User: What chemical problem does this site on the Cupin 2 conserved barrel domain-containing protein from the Parcubacteria group pose for an antibody Fv?

Advisor: It sets an acidic stretch beside hydrophobic strand residues and a few basic side chains, so a binder must complement charge and shape together. All structures and binding outcomes here are computed predictions, not measurements.

User: Here is the target: MESKEQKIEELKQKGYDPVYVWDAEPNEEDPDHTHPFDTHLIILGGEIEIRMENKSIILQSGNVIDILREKVHYGKAGIQGCRYIVAEKH

And the starting Fv: VH: EVQLQQSGAEIVRSGASVKLSCAASGFTIIYVRVHWVKQRPEQGLEWIGWIVPRTGYTAYAPKFQGKATMTADTSSNTAYLQLSRLTSEDTAVYFCNGTAWDLSDELLDYWGQGTTLTVSS VL: DVLMTQTPLSLPVSLGDQASISCRSSQSLDNGYSGNNLEWYLQKPGQSPKLLIYKFSIRASGVPDRFSGSGSGTDFTLKISRVEAEDLGVYYCFQTYYPTHTFGGGTKLEIK

Folding the sequences together gives this model.
């Protein structure tokens, strides 16, 4: 429904800066950590596991997730890797 | 100007260790994946591994496991390659390479100028 | 590790010739989500490599249209429609599909 370009523009209008792409390699991990900013992820392809506290979810193309500042989270790209948009709101 | 600036040439004794650096200017190193590539005199290119500067996550070619250690310091905008237990086989030029995908799905590709390492016996 | 075999090892040409460089992988590069799979680089004497082609056939920014990449599966080709002096150097294919990334052995493009 919404294009990638429309989603990016909406994020920028909501005050997200920067907005960039990350292309995670197969099984690439992001061990438990936090950020001092809010993060919005848009999955463009492949899949990624995001685990927050005691809950884990697998995200695939078109899925989105918000990770609020100071939330401890873990990420792991699937066996095909994962490409996604990262938007930060400071 | 976007650039990866590598540290200067090194001459190091066999058995020692060395740490080579790759500093980004004109962009923040967290936006790229940093690869390290070895090229022995008159030889081809050999992939060592990559590091994700934001997370410290790494992958190494099997040949370089235990030989190479990649790190990054985001506060200094610099990636590092440490080589241990040097032998004559480690005499080479070492390149750093930063890659990123932009929002238009184009691959951005930056190379440092290379650092010559000479291992003396 | 995926073996990347380039042929020929040396390719003598006259300026203006068409040149064709082959790269063969020991395993298929086709089976993934569309990350980087197969790239071509040119390294001129005394310089760092420069990206020419990514995703099998897409020219990097600023690369002249006389360069074209093709292929799929295990067989890949880089073509230069009319060789210019600035094209001389060593060409490498590079696969990033598998966890251990590997370069081909290189093909030296040089004057006859």
């Amino acid at each position: 429904m919404e294009s990638k370009e429309q989603k990016i523009e909406e994020l920028k209008q909501k005050g997200y800066d920067p907005v960039y792409v990350w292309d995670a390699e197969p099984n690439e991990e992001d061990p438990d950590h936090t950020h001092p900013f809010d993060t919005h992820l848009i999955i463009l392809g492949g899949e990624i596991e995001i685990r927050m506290e005691n809950k884990s979810i697998i995200l695939q193309s078109g899925n989105v997730i918000d990770i609020l500042r100071e939330k401890v989270h873990y990420g792991k790209a699937g066996i095909q890797g994962c490409r996604y948009i990262v938007a930060e709101k400071h | 100007e976007v650039q990866l600036q590598q540290s200067g040439a090194e001459i190091v004794r066999s058995g020692a260790s060395v740490k080579l650096s790759c500093a980004a200017s004109g962009f923040t190193i967290i936006y790229v994946r940093v690869h390290w590539v070895k090229q022995r005199p008159e030889q081809g290119l050999e992939w060592i591994g990559w590091i994700v500067p934001r997370t410290g996550y790494t992958a190494y070619a099997p040949k370089f496991q235990g030989k190479a250690t990649m790190t990054a310091d985001t506060s200094s905008n610099t990636a590092y390659l440490q080589l241990s237990r040097l032998t004559s086989e480690d005499t080479a030029v070492y390149f750093c390479n930063g890659t990123a995908w932009d929002l238009s799905d184009e691959l951005l590709d930056y190379w440092g100028q290379g650092t010559t390492l000479t291992v003396s016996s | 590790d995926v073996l990347m075999t380039q042929t020929p090892l040396s390719l003598p040409v006259s300026l203006g010739d068409q040149a064709s460089i082959s790269c063969r992988s020991s395993q298929s590069l086709d089976n993934g989500y569309s990350g980087n799979n197969l790239e071509w680089y040119l390294q001129k004497p005394g310089q760092s490599p420069k990206l020419l082609i990514y995703k099998f056939s897409i020219r990097a920014s600023g690369v002249p249209d006389r360069f074209s990449g093709s292929g799929s599966g295990t067989d890949f080709t880089l073509k230069i429609s009319r060789v210019e002096a600035e094209d001389l150097g060593v060409y490498y294919c590079f696969q990033t599909y598998y966890p251990t990334h590997t370069f081909g052995g290189g093909t030296k493009l040089e004057i006859k």

Numbering is sequential along each chain. Binder residues carry VH or VL, and bare residues are the target's. Each round modifies the incumbent, the best design so far. First, is VL G32S expected to enhance or reduce affinity?

Advisor: It is expected to enhance it, and becomes the incumbent. The contacts don't explain why: this CDR-L1 glycine grazes Q80, the serine has no persistent partner, and VH L103 loses touch with V19.

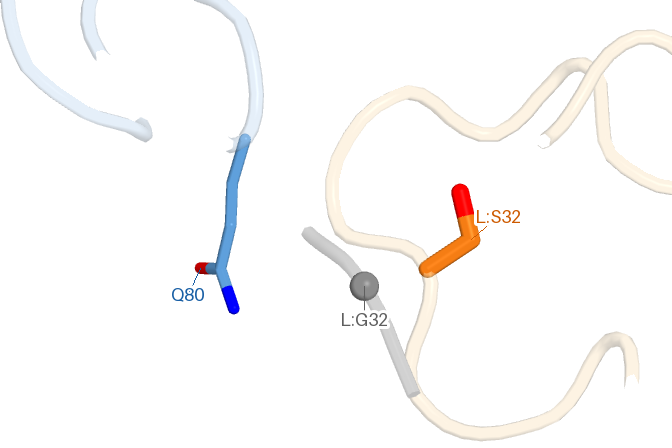
VL G32S near Q80, with the old side chain gray, the new one orange and target residues blue. Dashes in these pictures mark polar contacts in a single prediction; the description keeps to bonds found in a majority of the models.

User: Is VH L103M likely to strengthen binding?

Advisor: No, it probably weakens it greatly, so leucine stays. In CDR-H3, leucine rests against the strand residues Y20 and V21 while its backbone hydrogen-bonds to K4. Methionine keeps that bond but trades the strand for I8 on the helix. Hydrophobicity alone appears insufficient here.

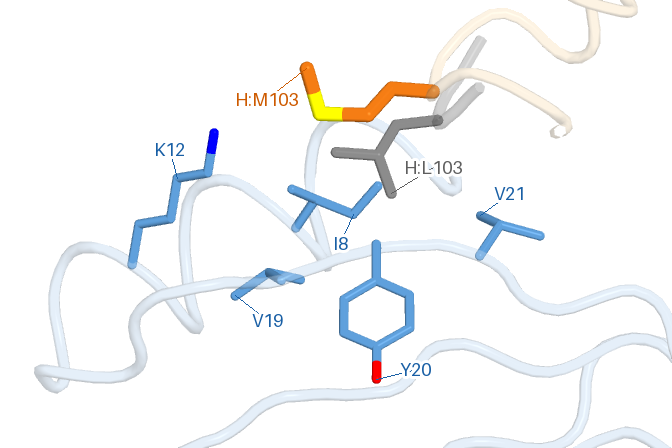
VH L103M with I8, K12, V19, Y20 and V21.

User: Following VL Y33W, how does the binder compare with the incumbent?

Advisor: It is predicted to bind better, and takes over. The CDR-L1 tyrosine covers G45 and G46. Tryptophan extends that coverage to G81, C82 and R83, and hydrogen-bonds to the Q80 backbone. Glycines leave the main chain exposed, which plausibly suits a broad, flat ring.

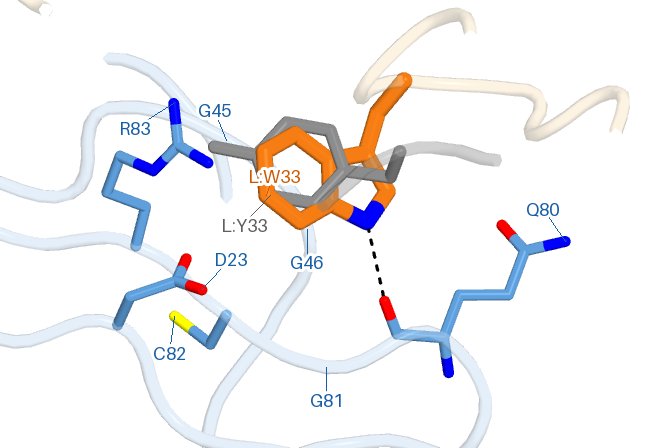
VL Y33W with D23, G45, G46 and Q80 through R83.

User: Does VH L103I make a better or a worse binder?

Advisor: A much worse one, by prediction, and it is dropped. Leucine now spans I8, V19, Y20 and V21. Isoleucine retains only I8 and loses the backbone bond to K4. The two are isomers, so branching closer to the backbone probably spoils the fit.

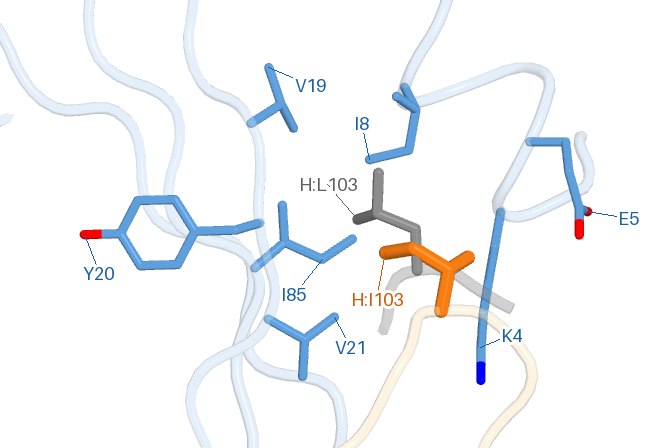
VH L103I with K4, I8, V19, Y20, V21 and I85.

User: Comment on whether VH Y57S favours or disfavours binding.

Advisor: It disfavours binding in the model, so tyrosine stays. This CDR-H2 ring lies along E28 and E29, and the residue hydrogen-bonds to the N27 backbone. Serine bonds to the E29 backbone instead, but seems too small to replace the ring's surface.

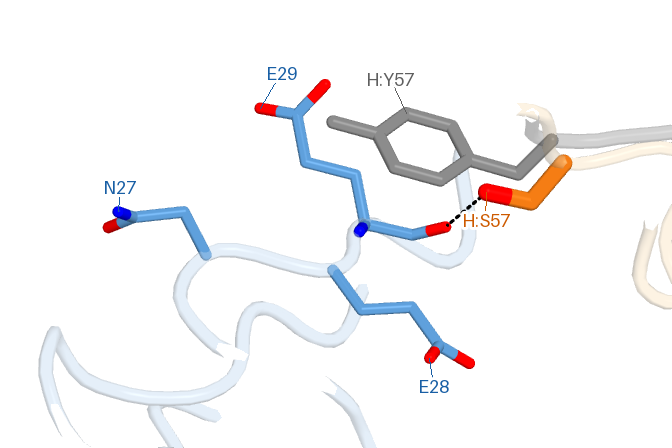
VH Y57S with N27, E28 and E29.

User: Is VH D105E/VL W33R expected to be affinity-enhancing or affinity-reducing?

Advisor: Expected to be strongly reducing, and neither substitution is kept. In CDR-H3, aspartate forms a salt bridge with K4, while glutamate reaches both K4 and R83. The arginine, however, gives up all of tryptophan's contacts, and VH W101 loses its contact with R83. Losing the ring is the likelier cause, though this pair cannot separate the effects.

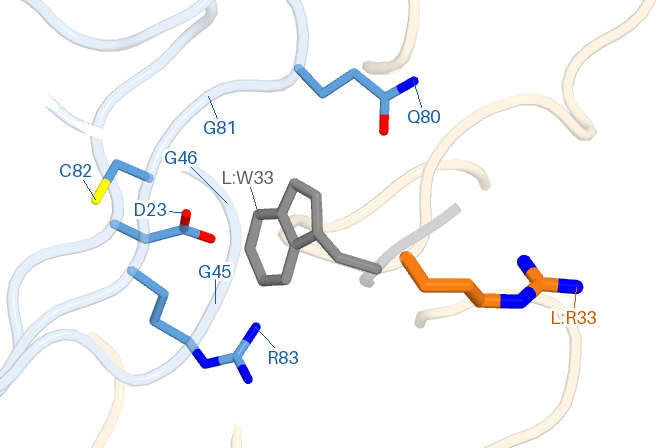
VL W33R with D23, G45, G46 and Q80 through R83.

User: Is VH L103E likely to strengthen binding?

Advisor: No, it probably weakens it sharply, and the incumbent stands. Glutamate touches I8 and gains a salt bridge with K12, but loses the K4 bond and V19 through V21. Like methionine and isoleucine, it leaves the strand, which suggests that leucine's fit there is what matters.

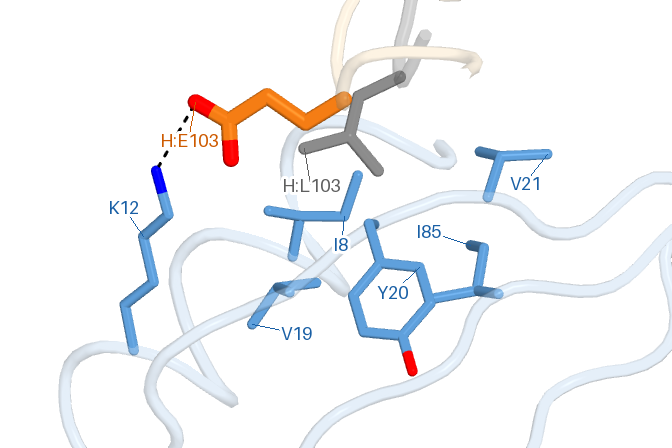
VH L103E with I8, K12, V19, Y20, V21 and I85.

User: How does VL N31R/P99A compare with the incumbent?

Advisor: It is predicted to bind better, and both substitutions carry forward. In CDR-L1, asparagine only brushes Q80, whereas arginine hydrogen-bonds to its backbone. In CDR-L3, proline has no lasting contact, and alanine just skims E25 and P26. The VL S32 backbone also gains a bond to Q80, and VH R33 a salt bridge with E25. Firmer anchoring at Q80 may help, but neither substitution can take sole credit.

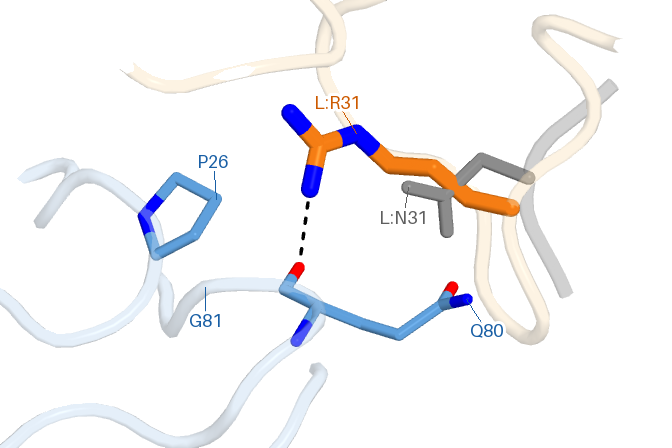
VL N31R with P26, Q80 and G81.

User: Would VL Y98D give a better or a worse binder?

Advisor: Neither; predicted binding stays comparable, and tyrosine remains. Both side chains at this CDR-L3 position make only glancing contact with E25, apparently too little for the added negative charge to matter.

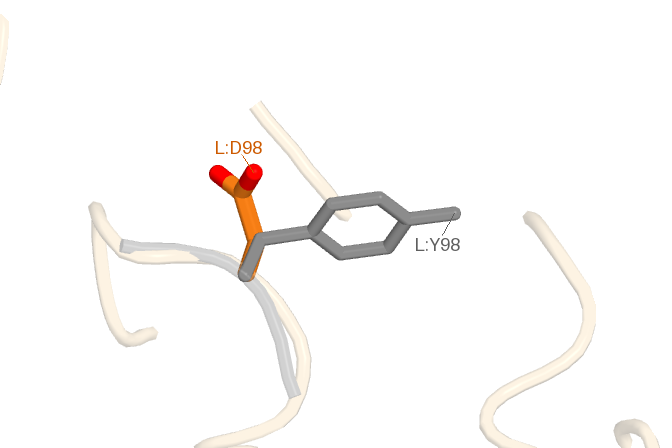
VL Y98D, with no target residue close enough to draw.

User: Does VH Y57A favour or disfavour binding?

Advisor: It is computed to disfavour binding and is set aside. Alanine loses the N27 bond and the contacts with E28 and E29. VH W50 picks up E28, as it does with serine, but both results suggest that this cannot make up for the missing tyrosine.

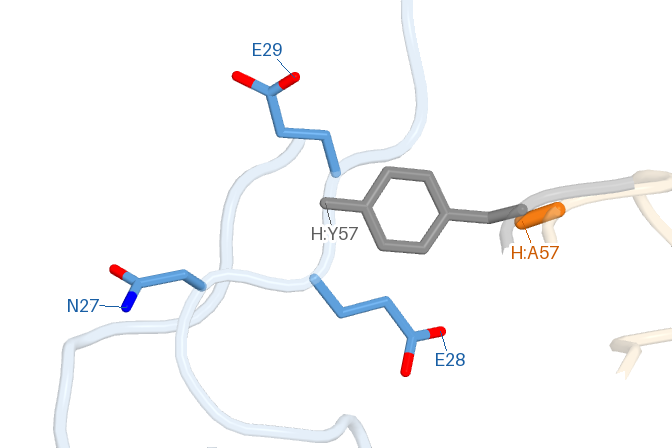
VH Y57A with N27, E28 and E29.

User: Is VH R54Y expected to enhance or reduce affinity?

Advisor: It is expected to reduce it greatly, so arginine stays. This CDR-H2 residue forms a salt bridge with D30. Tyrosine instead leans against H35 and hydrogen-bonds to it, while VH L103 loses V21 and VL Y97 loses a bond to Q80. A neutral ring seems a poor exchange for a positive charge beside this acidic stretch.

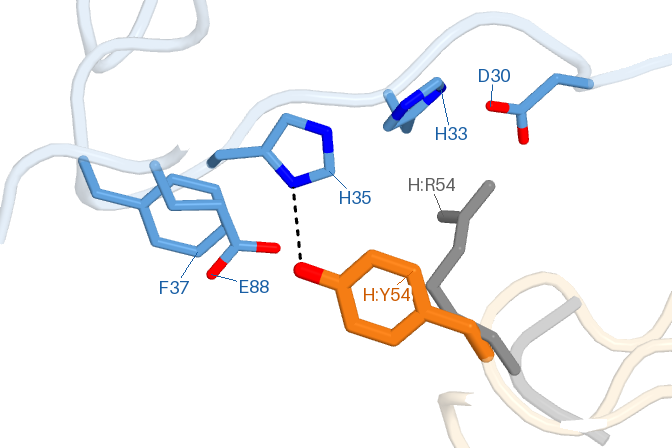
VH R54Y with D30, H33, H35, F37 and E88.

User: Is VL R31T likely to strengthen binding?

Advisor: No, it probably weakens it, and the incumbent is unchanged. Threonine makes no lasting contact where arginine bonds to the Q80 backbone. The bond from the VL S32 backbone to Q80 and the salt bridge from VH R33 to E25 also go, despite a new bond from VL S34 to R83. Arginine may therefore help position its neighbours.

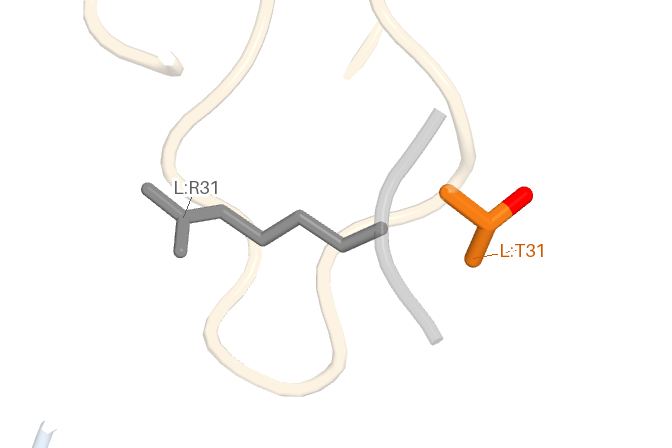
VL R31T, with the old binder laid onto the new pose and no target residue close enough to draw.

User: Following VL R31Y, how does the binder compare?

Advisor: It is predicted to bind far worse, so arginine stays. Tyrosine bonds to Q80 through its own backbone, but VL S32 loses its backbone bond to Q80, VL W33 loses its Q80 bond too, and VH L103 slips from V21. Since threonine also disturbs this loop, arginine's reach and hydrogen bonding probably matter more than bulk.

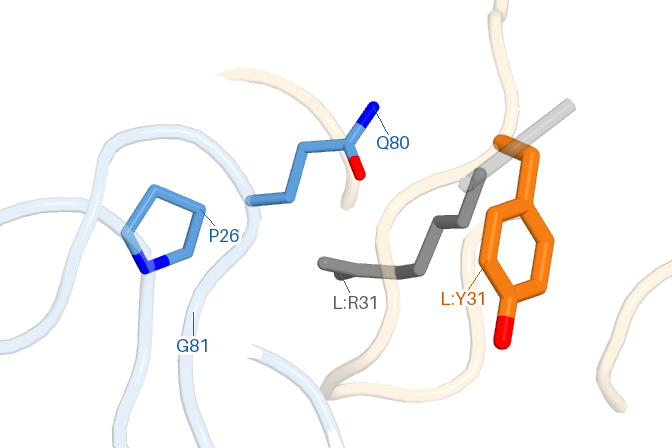
VL R31Y with P26, Q80 and G81.

User: Does VL Y98R make a better or a worse binder?

Advisor: Neither; it is modelled as comparable and is not adopted. Arginine, like tyrosine, only grazes E25. Elsewhere, D23 swaps its hydrogen bond with VH W101 for one with VL N36. With either charge tolerated, VL 98 looks peripheral.

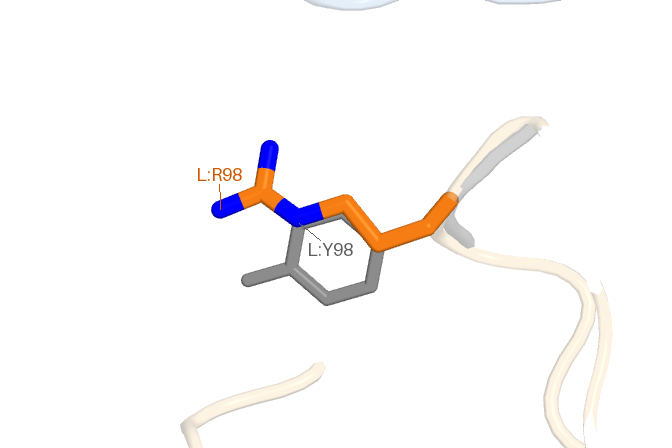
VL Y98R, with no target residue close enough to draw.

User: Comment on whether VL S32A favours or disfavours binding.

Advisor: It is predicted to do neither, so serine remains. Serine now bonds to Q80 through both backbone and side chain. Alanine keeps the backbone bond, and VL N36 gains bonds to D23 and R83. The hydroxyl appears dispensable.

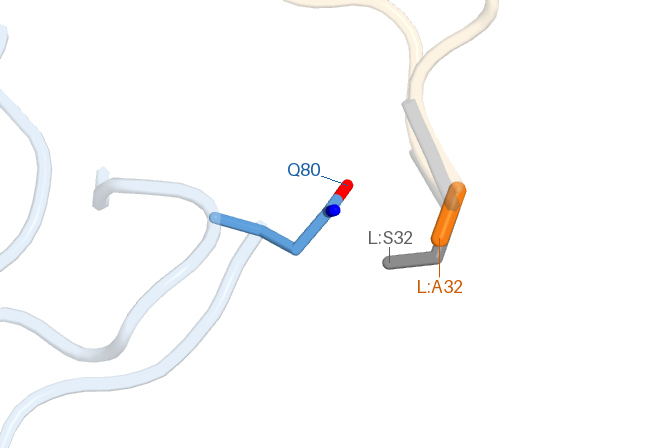
VL S32A near Q80.

User: Which design is best overall?

Advisor: The one carrying VL N31R/G32S/Y33W/P99A, with VH unchanged. It is predicted to bind far better than the start, and its interface is modelled with confidence.

Its sequence: VH: EVQLQQSGAEIVRSGASVKLSCAASGFTIIYVRVHWVKQRPEQGLEWIGWIVPRTGYTAYAPKFQGKATMTADTSSNTAYLQLSRLTSEDTAVYFCNGTAWDLSDELLDYWGQGTTLTVSS VL: DVLMTQTPLSLPVSLGDQASISCRSSQSLDRSWSGNNLEWYLQKPGQSPKLLIYKFSIRASGVPDRFSGSGSGTDFTLKISRVEAEDLGVYYCFQTYYATHTFGGGTKLEIK

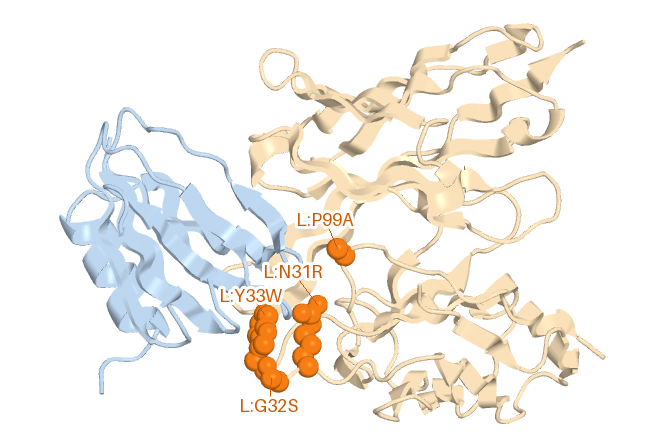
The final complex, with the target pale blue, the binder pale orange and side chains that differ from the start as orange spheres.

User: What does this target want from a binder?

Advisor: The predictions favour leucine at VH 103, fitted between I8 and the V19 to V21 strand. Along the acidic stretch, they favour a positive charge at VH 54 for D30 and a tyrosine at VH 57 for N27 through E29. On CDR-L1, they favour tryptophan at VL 33 over the glycine-rich patch, arginine at VL 31 for the Q80 backbone, and a small residue, serine or alanine, at VL 32.

VH R33 pairs with E25 and E28, VH W101 contacts V21, D23 and R83, and VH D105 pairs with R83, but none is varied alone, so their importance is inferred from contacts. VL 98 tolerates either charge.

The predictions argue against reshaping or charging VH L103, shrinking VH Y57, putting tyrosine at VH 54, or putting threonine or tyrosine at VL 31. Giving up VL W33 also looks costly. A new salt bridge or hydrogen bond does not appear to repay the loss of a well-fitted side chain.